The target is a universal stress protein from Actinomycetota. The site considered here comprises a β-strand, the helix beside it and the loop that connects them, and the ligand is a minibinder of 88 residues.

Target sequence: MGCYHRILVALDGSPDADAALEHAVELARDQHALITQLTVAPPVPTPVGAAASAPPDAIDAHTALMREATNSIPADIGVTTRLERGNPAETILRLTREEDHDLVVMGSHGHSRVHRALLGSVSERVLQASRVPVLLMRHETAEPVAAGGEPVH

Starting binder sequence: GPPPSHKNGTYLSLDSEEQAEELRDRVKELAESEEIKRAMKEYGAEIEVEVRKLGTDRVRTEIKFTSKDLMFILFDGIMEIYNEIMAQ

All structures and effects on binding described here are computed, not measured. At the outset, the binder's first strand pairs with the target strand from Val79 to Leu83, while its third helix lies against the target helix around Arg67. Each variant is compared with the parent sequence, meaning the best design up to that point, and all substitutions are in the binder.

Relative to the starting sequence, Y11I+S13A strengthens the predicted association with the target. Binder Ile11 preserves the tyrosine's packing on target Thr80 and Arg82 and its backbone hydrogen bonds to Thr81 and Leu83. Binder Ala13 still pairs with Leu83, but packs against target Glu84 where the serine formed a hydrogen bond. Isoleucine's preference for β-strands may help, although the two contributions cannot be separated. This variant becomes the parent sequence.

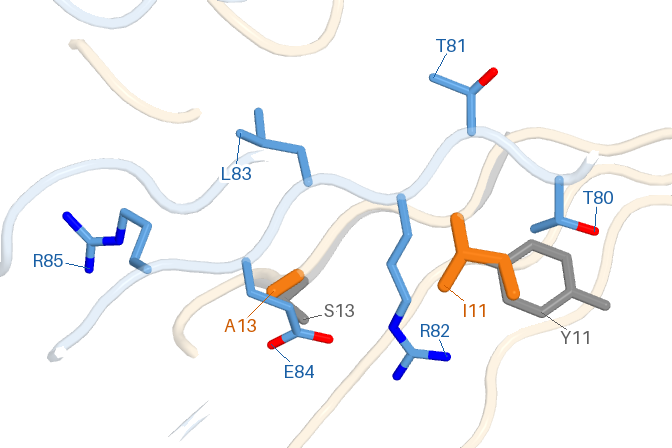
Y11I+S13A beside target residues Thr80 to Arg85, with old side chains in gray, new ones in orange and target residues in blue. These views use one predicted model apiece and draw its polar contacts as dashes; only those that persist from model to model count as bonds in the text.

The computed effect of K7R+I11T+F75I on binding is detrimental. Each substitution gives up a packing contact: binder residue 7 with target Leu34, residue 11 with Thr80, and helix residue 75 with Thr81. The strand pairing survives and binder Thr10 gains contacts with the target helix, which suggests that hydrogen bonding does not make up for poorer side-chain coverage.

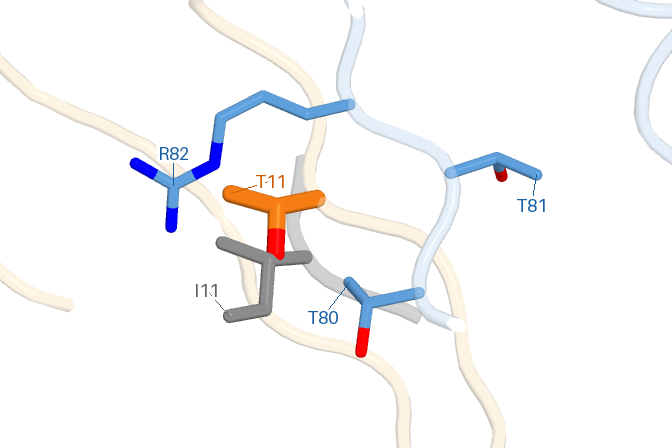
I11T beside target Thr80, Thr81 and Arg82.

When the binder is changed by G9K+I11L+D76N, a large impairment of binding is predicted. In the paired strand, binder Lys9 packs on target Thr80 but brings a positive charge close to target Arg6, while binder Leu11 loses its contact with Thr80. On the helix, binder Asn76 offers target Arg67 a hydrogen bond and packing in place of a salt bridge. Both charge changes plausibly contribute.

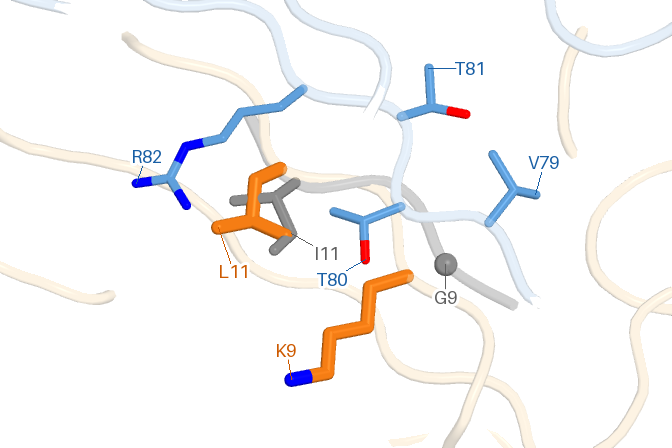
I11L+G9K beside target residues Val79 to Arg82.

With K68E+D76K installed, the binder is expected to be far inferior, and no reliable binding mode emerges. In the parent sequence, Lys68 donates hydrogen bonds to the backbone of target Ile73, Pro74 and Ile77, and Asp76 pairs with target Arg67. Reversing both charges would presumably set a carboxylate against backbone carbonyl oxygens and a lysine against an arginine.

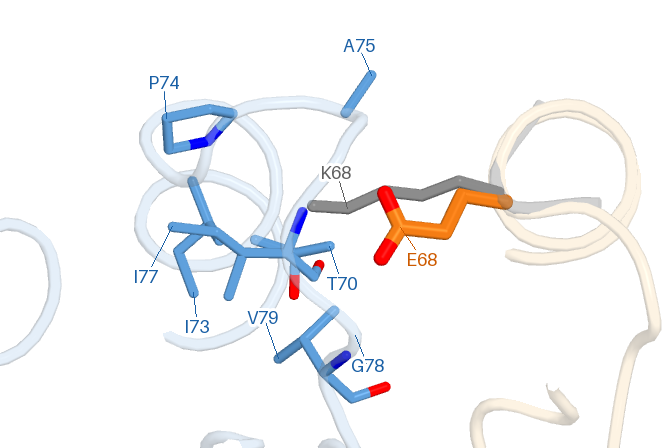
K68E beside target Ile73, Pro74, Ile77 and their neighbours, with the variant superimposed on the earlier design's pose.

For the N8Y+D15L variant, the predicted strength of binding falls, and the binder docks differently. Its Asn8 had hydrogen bonded to the backbone of target Val79, whereas Tyr8 packs on target Met137 and pairs with the backbone of Arg138. In the loop after the binder's first strand, Leu15 has no persistent contact to replace the aspartate's salt bridge with target Arg85. These polar contacts may help to set the original orientation.

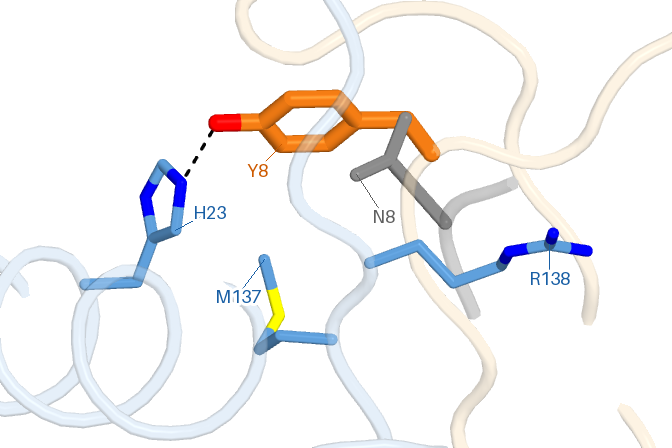
N8Y near target His23, Met137 and Arg138, with the earlier binder superimposed on the new pose.

Relative to the parent sequence, K68L+M71V+N83I greatly weakens the modelled association and leaves the pose uncertain. All three positions lie on the binder's third helix, where Met71 only grazed target Thr70 and Val79, and Asn83 rested on target Ile59. Leucine cannot supply the hydrogen bonds that binder Lys68 gave the target loop, and the β-branched valine and isoleucine may also suit the helix poorly.

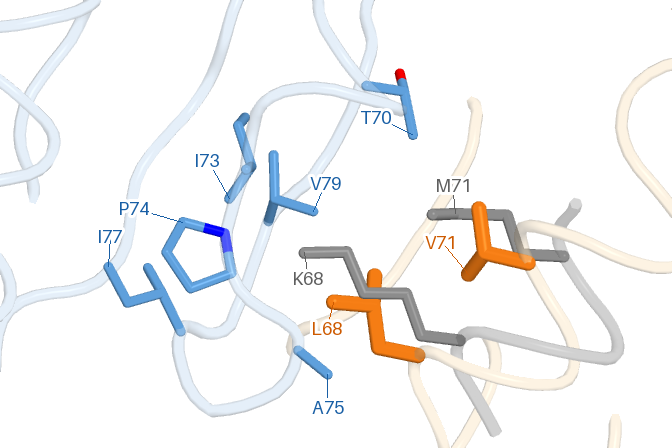
K68L+M71V beside target Thr70, Ile73, Pro74, Ile77 and Val79.

The predicted effect of I11N+R60L+N83Y is strongly detrimental. Binder Asn11 retains target Thr80 but loses the packing on Arg82 and the backbone bond to Leu83. On the binder's third strand, Leu60 packs on target Arg82 and removes a positive charge near Arg82 and Arg94, at the cost of a salt bridge with Glu84. Binder Tyr83 extends from target Ile59 to Leu83, but such gains appear insufficient to offset the frayed strand pairing and lost salt bridge.

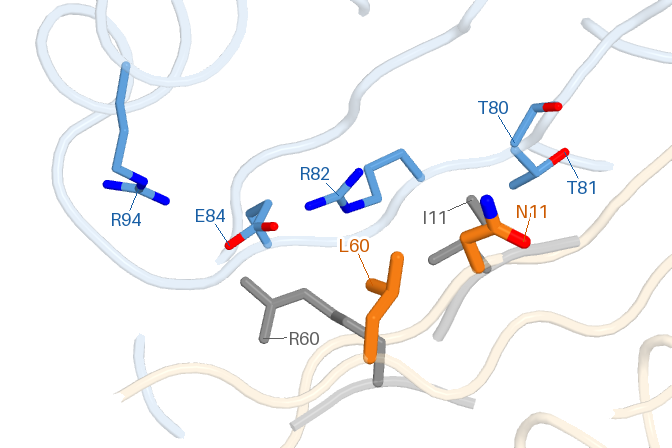
I11N+R60L beside target Thr80, Thr81, Arg82, Glu84 and Arg94.

The substitutions F72T+D76P+M79L lead to a large computed impairment of binding. Along the binder helix, Thr72 scarcely reaches target Asn71, whereas phenylalanine covered both Thr70 and Asn71, and Leu79 keeps target Thr63 but loses Met66. Binder Pro76 touches target Arg67 without forming a salt bridge. Because proline lacks a backbone amide hydrogen, it probably disturbs the helix as well.

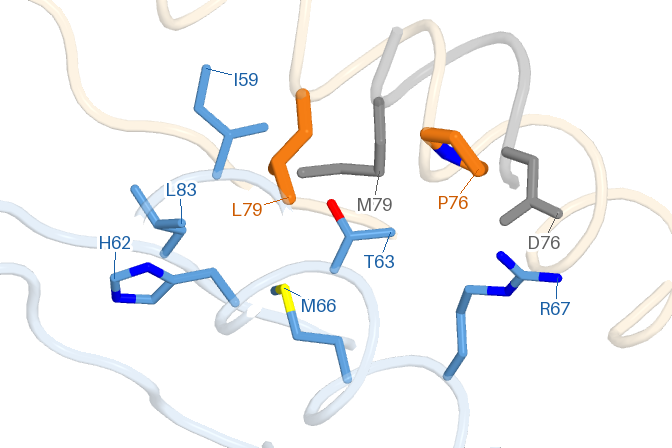
M79L+D76P beside target Thr63, Met66, Arg67 and their neighbours.

With L12M+D15Y+L54R installed, the design is predicted to be a far inferior binder. Its Met12 packs on target Leu83 as leucine did, and Arg54, on its second strand, keeps target Glu98 while adding a salt bridge with Glu99. Binder Tyr15 exchanges the salt bridge with target Arg85 for packing and a hydrogen bond to the backbone of target Val44. That exchange may be costly, but the contacts do not account for so large a decline.

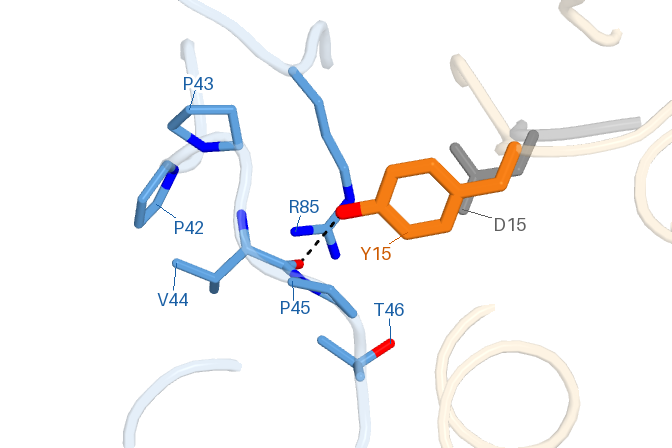
D15Y beside target residues Pro42 to Thr46 and Arg85.

For the N8P+D15E+K68V variant, the expected strength of binding shrinks sharply, and the binder cannot be placed with confidence. Its Glu15 conserves the charge that faced target Arg85. However, Pro8 lacks the amide side chain that could bond to target Val79, and Val68 has neither the reach nor the donor group to engage the target loop, making these the likelier causes.

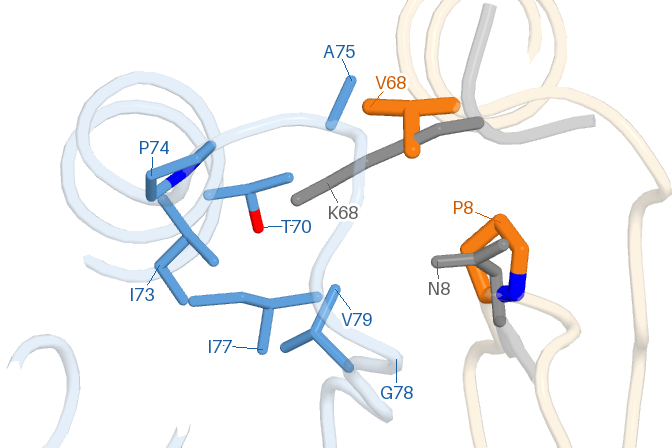
K68V+N8P beside target Ile73, Pro74, Ile77, Val79 and their neighbours.

Compared with the parent sequence, L12F+N83H greatly weakens the predicted association, again without a dependable pose. Binder Leu12 had packed on target Leu83, and binder Asn83 on target Ile59. Rigid rings may crowd this end of the interface, although the lack of a pose leaves that untested.

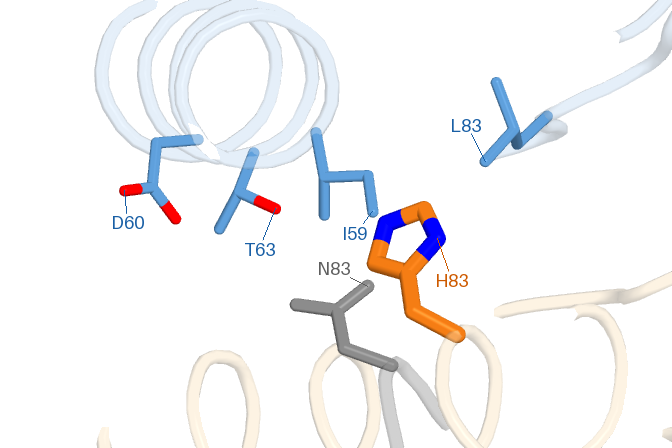
N83H beside target Ile59, Asp60, Thr63 and Leu83.

The modelled effect of T10S+D15K on binding is detrimental. In the paired strand, binder Ser10 hydrogen bonds to target Thr81, which the threonine hardly touched. Binder Lys15, however, loses the salt bridge with target Arg85 and finds no lasting partner, while binder Tyr82 loses target Ile59. Reversing the charge opposite an arginine probably outweighs the new hydrogen bond.

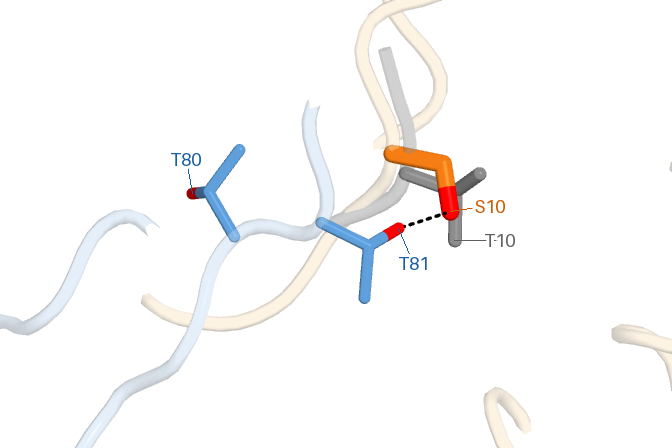
T10S beside target Thr80 and Thr81.

When the binder is changed by I11G+D76N+N83D, predicted binding is severely impaired and no convincing pose remains. Glycine removes the side chain that covered target Thr80 and Arg82 and is likely to loosen the binder strand. Binder Asn76 lacks the charge that complemented target Arg67, and binder Asp83 introduces one where asparagine met the nonpolar target Ile59.

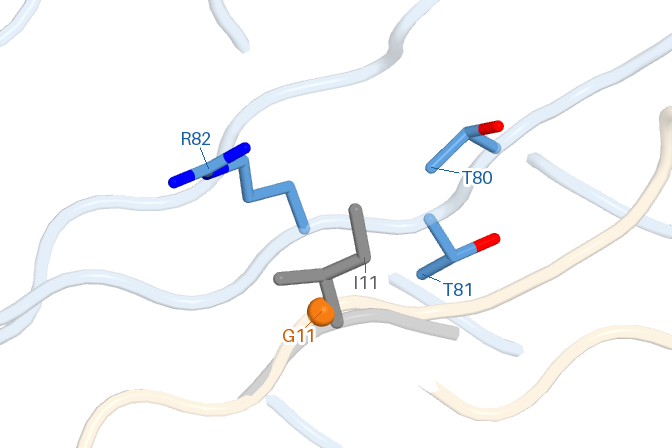
I11G beside target Thr80, Thr81 and Arg82, with the variant superimposed on the earlier design's pose.

With L23V+G44K+K68R installed, the design is expected to be a superior binder. Its Arg68 keeps the lysine's hydrogen bonds to the backbone of target Ile73, Pro74 and Ile77 and its packing on Ala75 and Val79, and adds both packing and a backbone hydrogen bond at Thr70. The broad guanidinium group seems well suited to these clustered carbonyls. Binder positions 23, in the first helix, and 44, in a loop, have no sustained target contact before or after, but could contribute through the fold. All three substitutions enter the parent sequence.

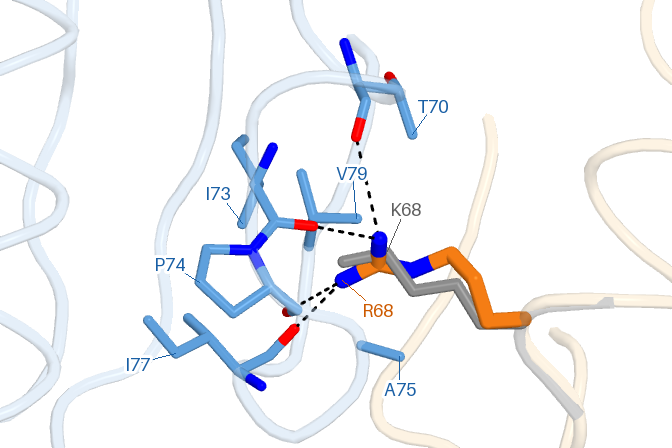
K68R beside target Thr70, Ile73, Pro74, Ala75, Ile77 and Val79.

For the M40K+M86L variant, the predicted strength of binding is essentially unchanged. Position 40, in the binder's second helix, makes no stable target contact with either side chain. Near the binder's C-terminus, Leu86 packs on target Arg85, which methionine only brushed, and the salt bridge from binder Asp15 to Arg85 reappears. These peripheral contacts bring no evident net benefit, and the parent sequence is retained.

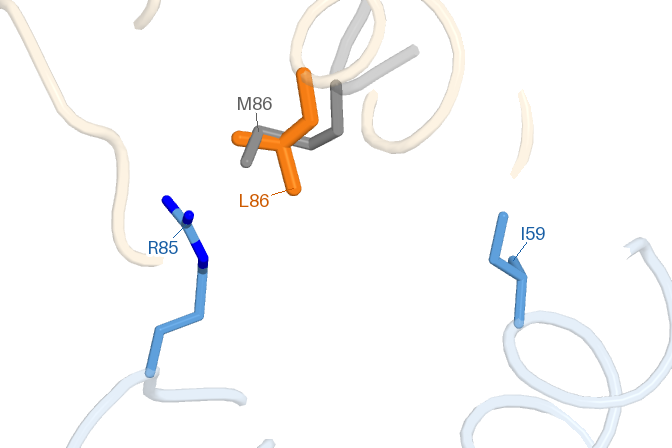
M86L beside target Ile59 and Arg85.

Relative to the parent sequence, M40K+F65Y+F72K strengthens the computed association. Binder Lys72 packs on target Thr70 and Asn71, whereas the parent's phenylalanine meets only Asn71. A long side chain with a charged tip may suit this polar stretch of helix. Binder positions 40 and 65, the latter on the third strand, have no persistent target contact in either design, so indirect effects remain possible. These substitutions are carried forward.

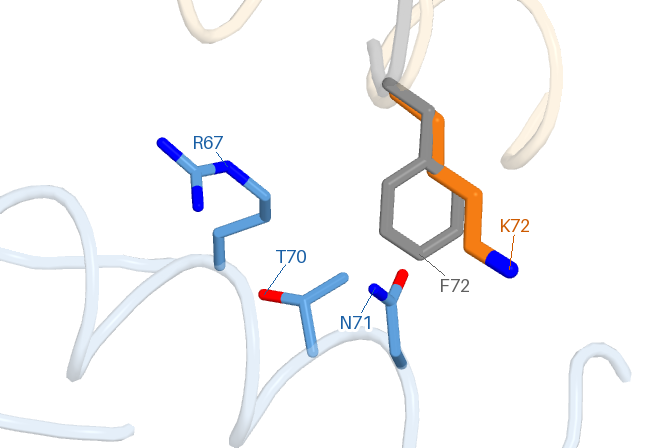
F72K beside target Arg67, Thr70 and Asn71.

The best design overall is therefore Y11I+S13A+L23V+M40K+G44K+F65Y+K68R+F72K. Its interface is modelled with confidence, and it is predicted to bind far better than the starting sequence.

Final binder sequence: GPPPSHKNGTILALDSEEQAEEVRDRVKELAESEEIKRAKKEYKAEIEVEVRKLGTDRVRTEIKYTSRDLMKILFDGIMEIYNEIMAQ

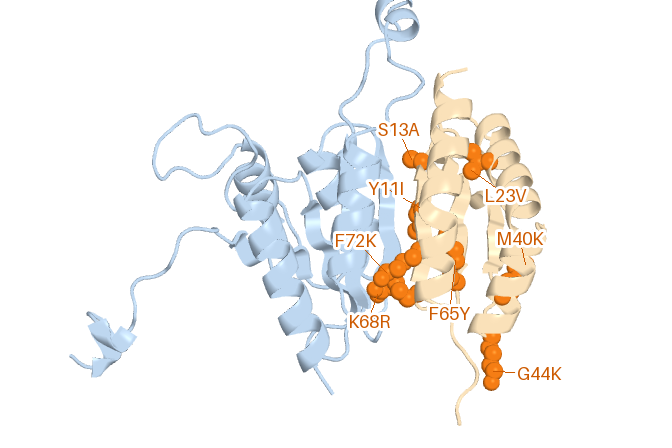
The final complex, with the target in pale blue, the binder in pale orange and side chains that differ from the start as orange spheres.

The predictions favor a binder that pairs a strand with target Val79 to Leu83 and lays a helix against target Thr63 to Asn71. Because substitutions were made in groups, individual preferences remain inferences. Along the binder strand, they point to Asn8 for the backbone of target Val79, Gly9 for its small, uncharged character, Ile11 to cover target Thr80 and Arg82, Leu12 against target Leu83, and Ala13 beside target Glu84.

On the binder helix, the favored arrangement has a long, positively charged donor at position 68, preferably arginine, for the target's loop carbonyls, and aspartate at 76 opposite target Arg67. Binder Phe75 and Met79 supply nonpolar packing on target Thr63 and Met66, and lysine suits position 72. Binder Asp15 and Asn83 are best retained, since every variant replacing either is predicted to bind less well, even though their contacts come and go. The predictions disfavor acidic or aliphatic residues at 68, proline within the helix, added positive charge facing target arginines, and substitutions that gain peripheral contacts while eroding the strand pairing.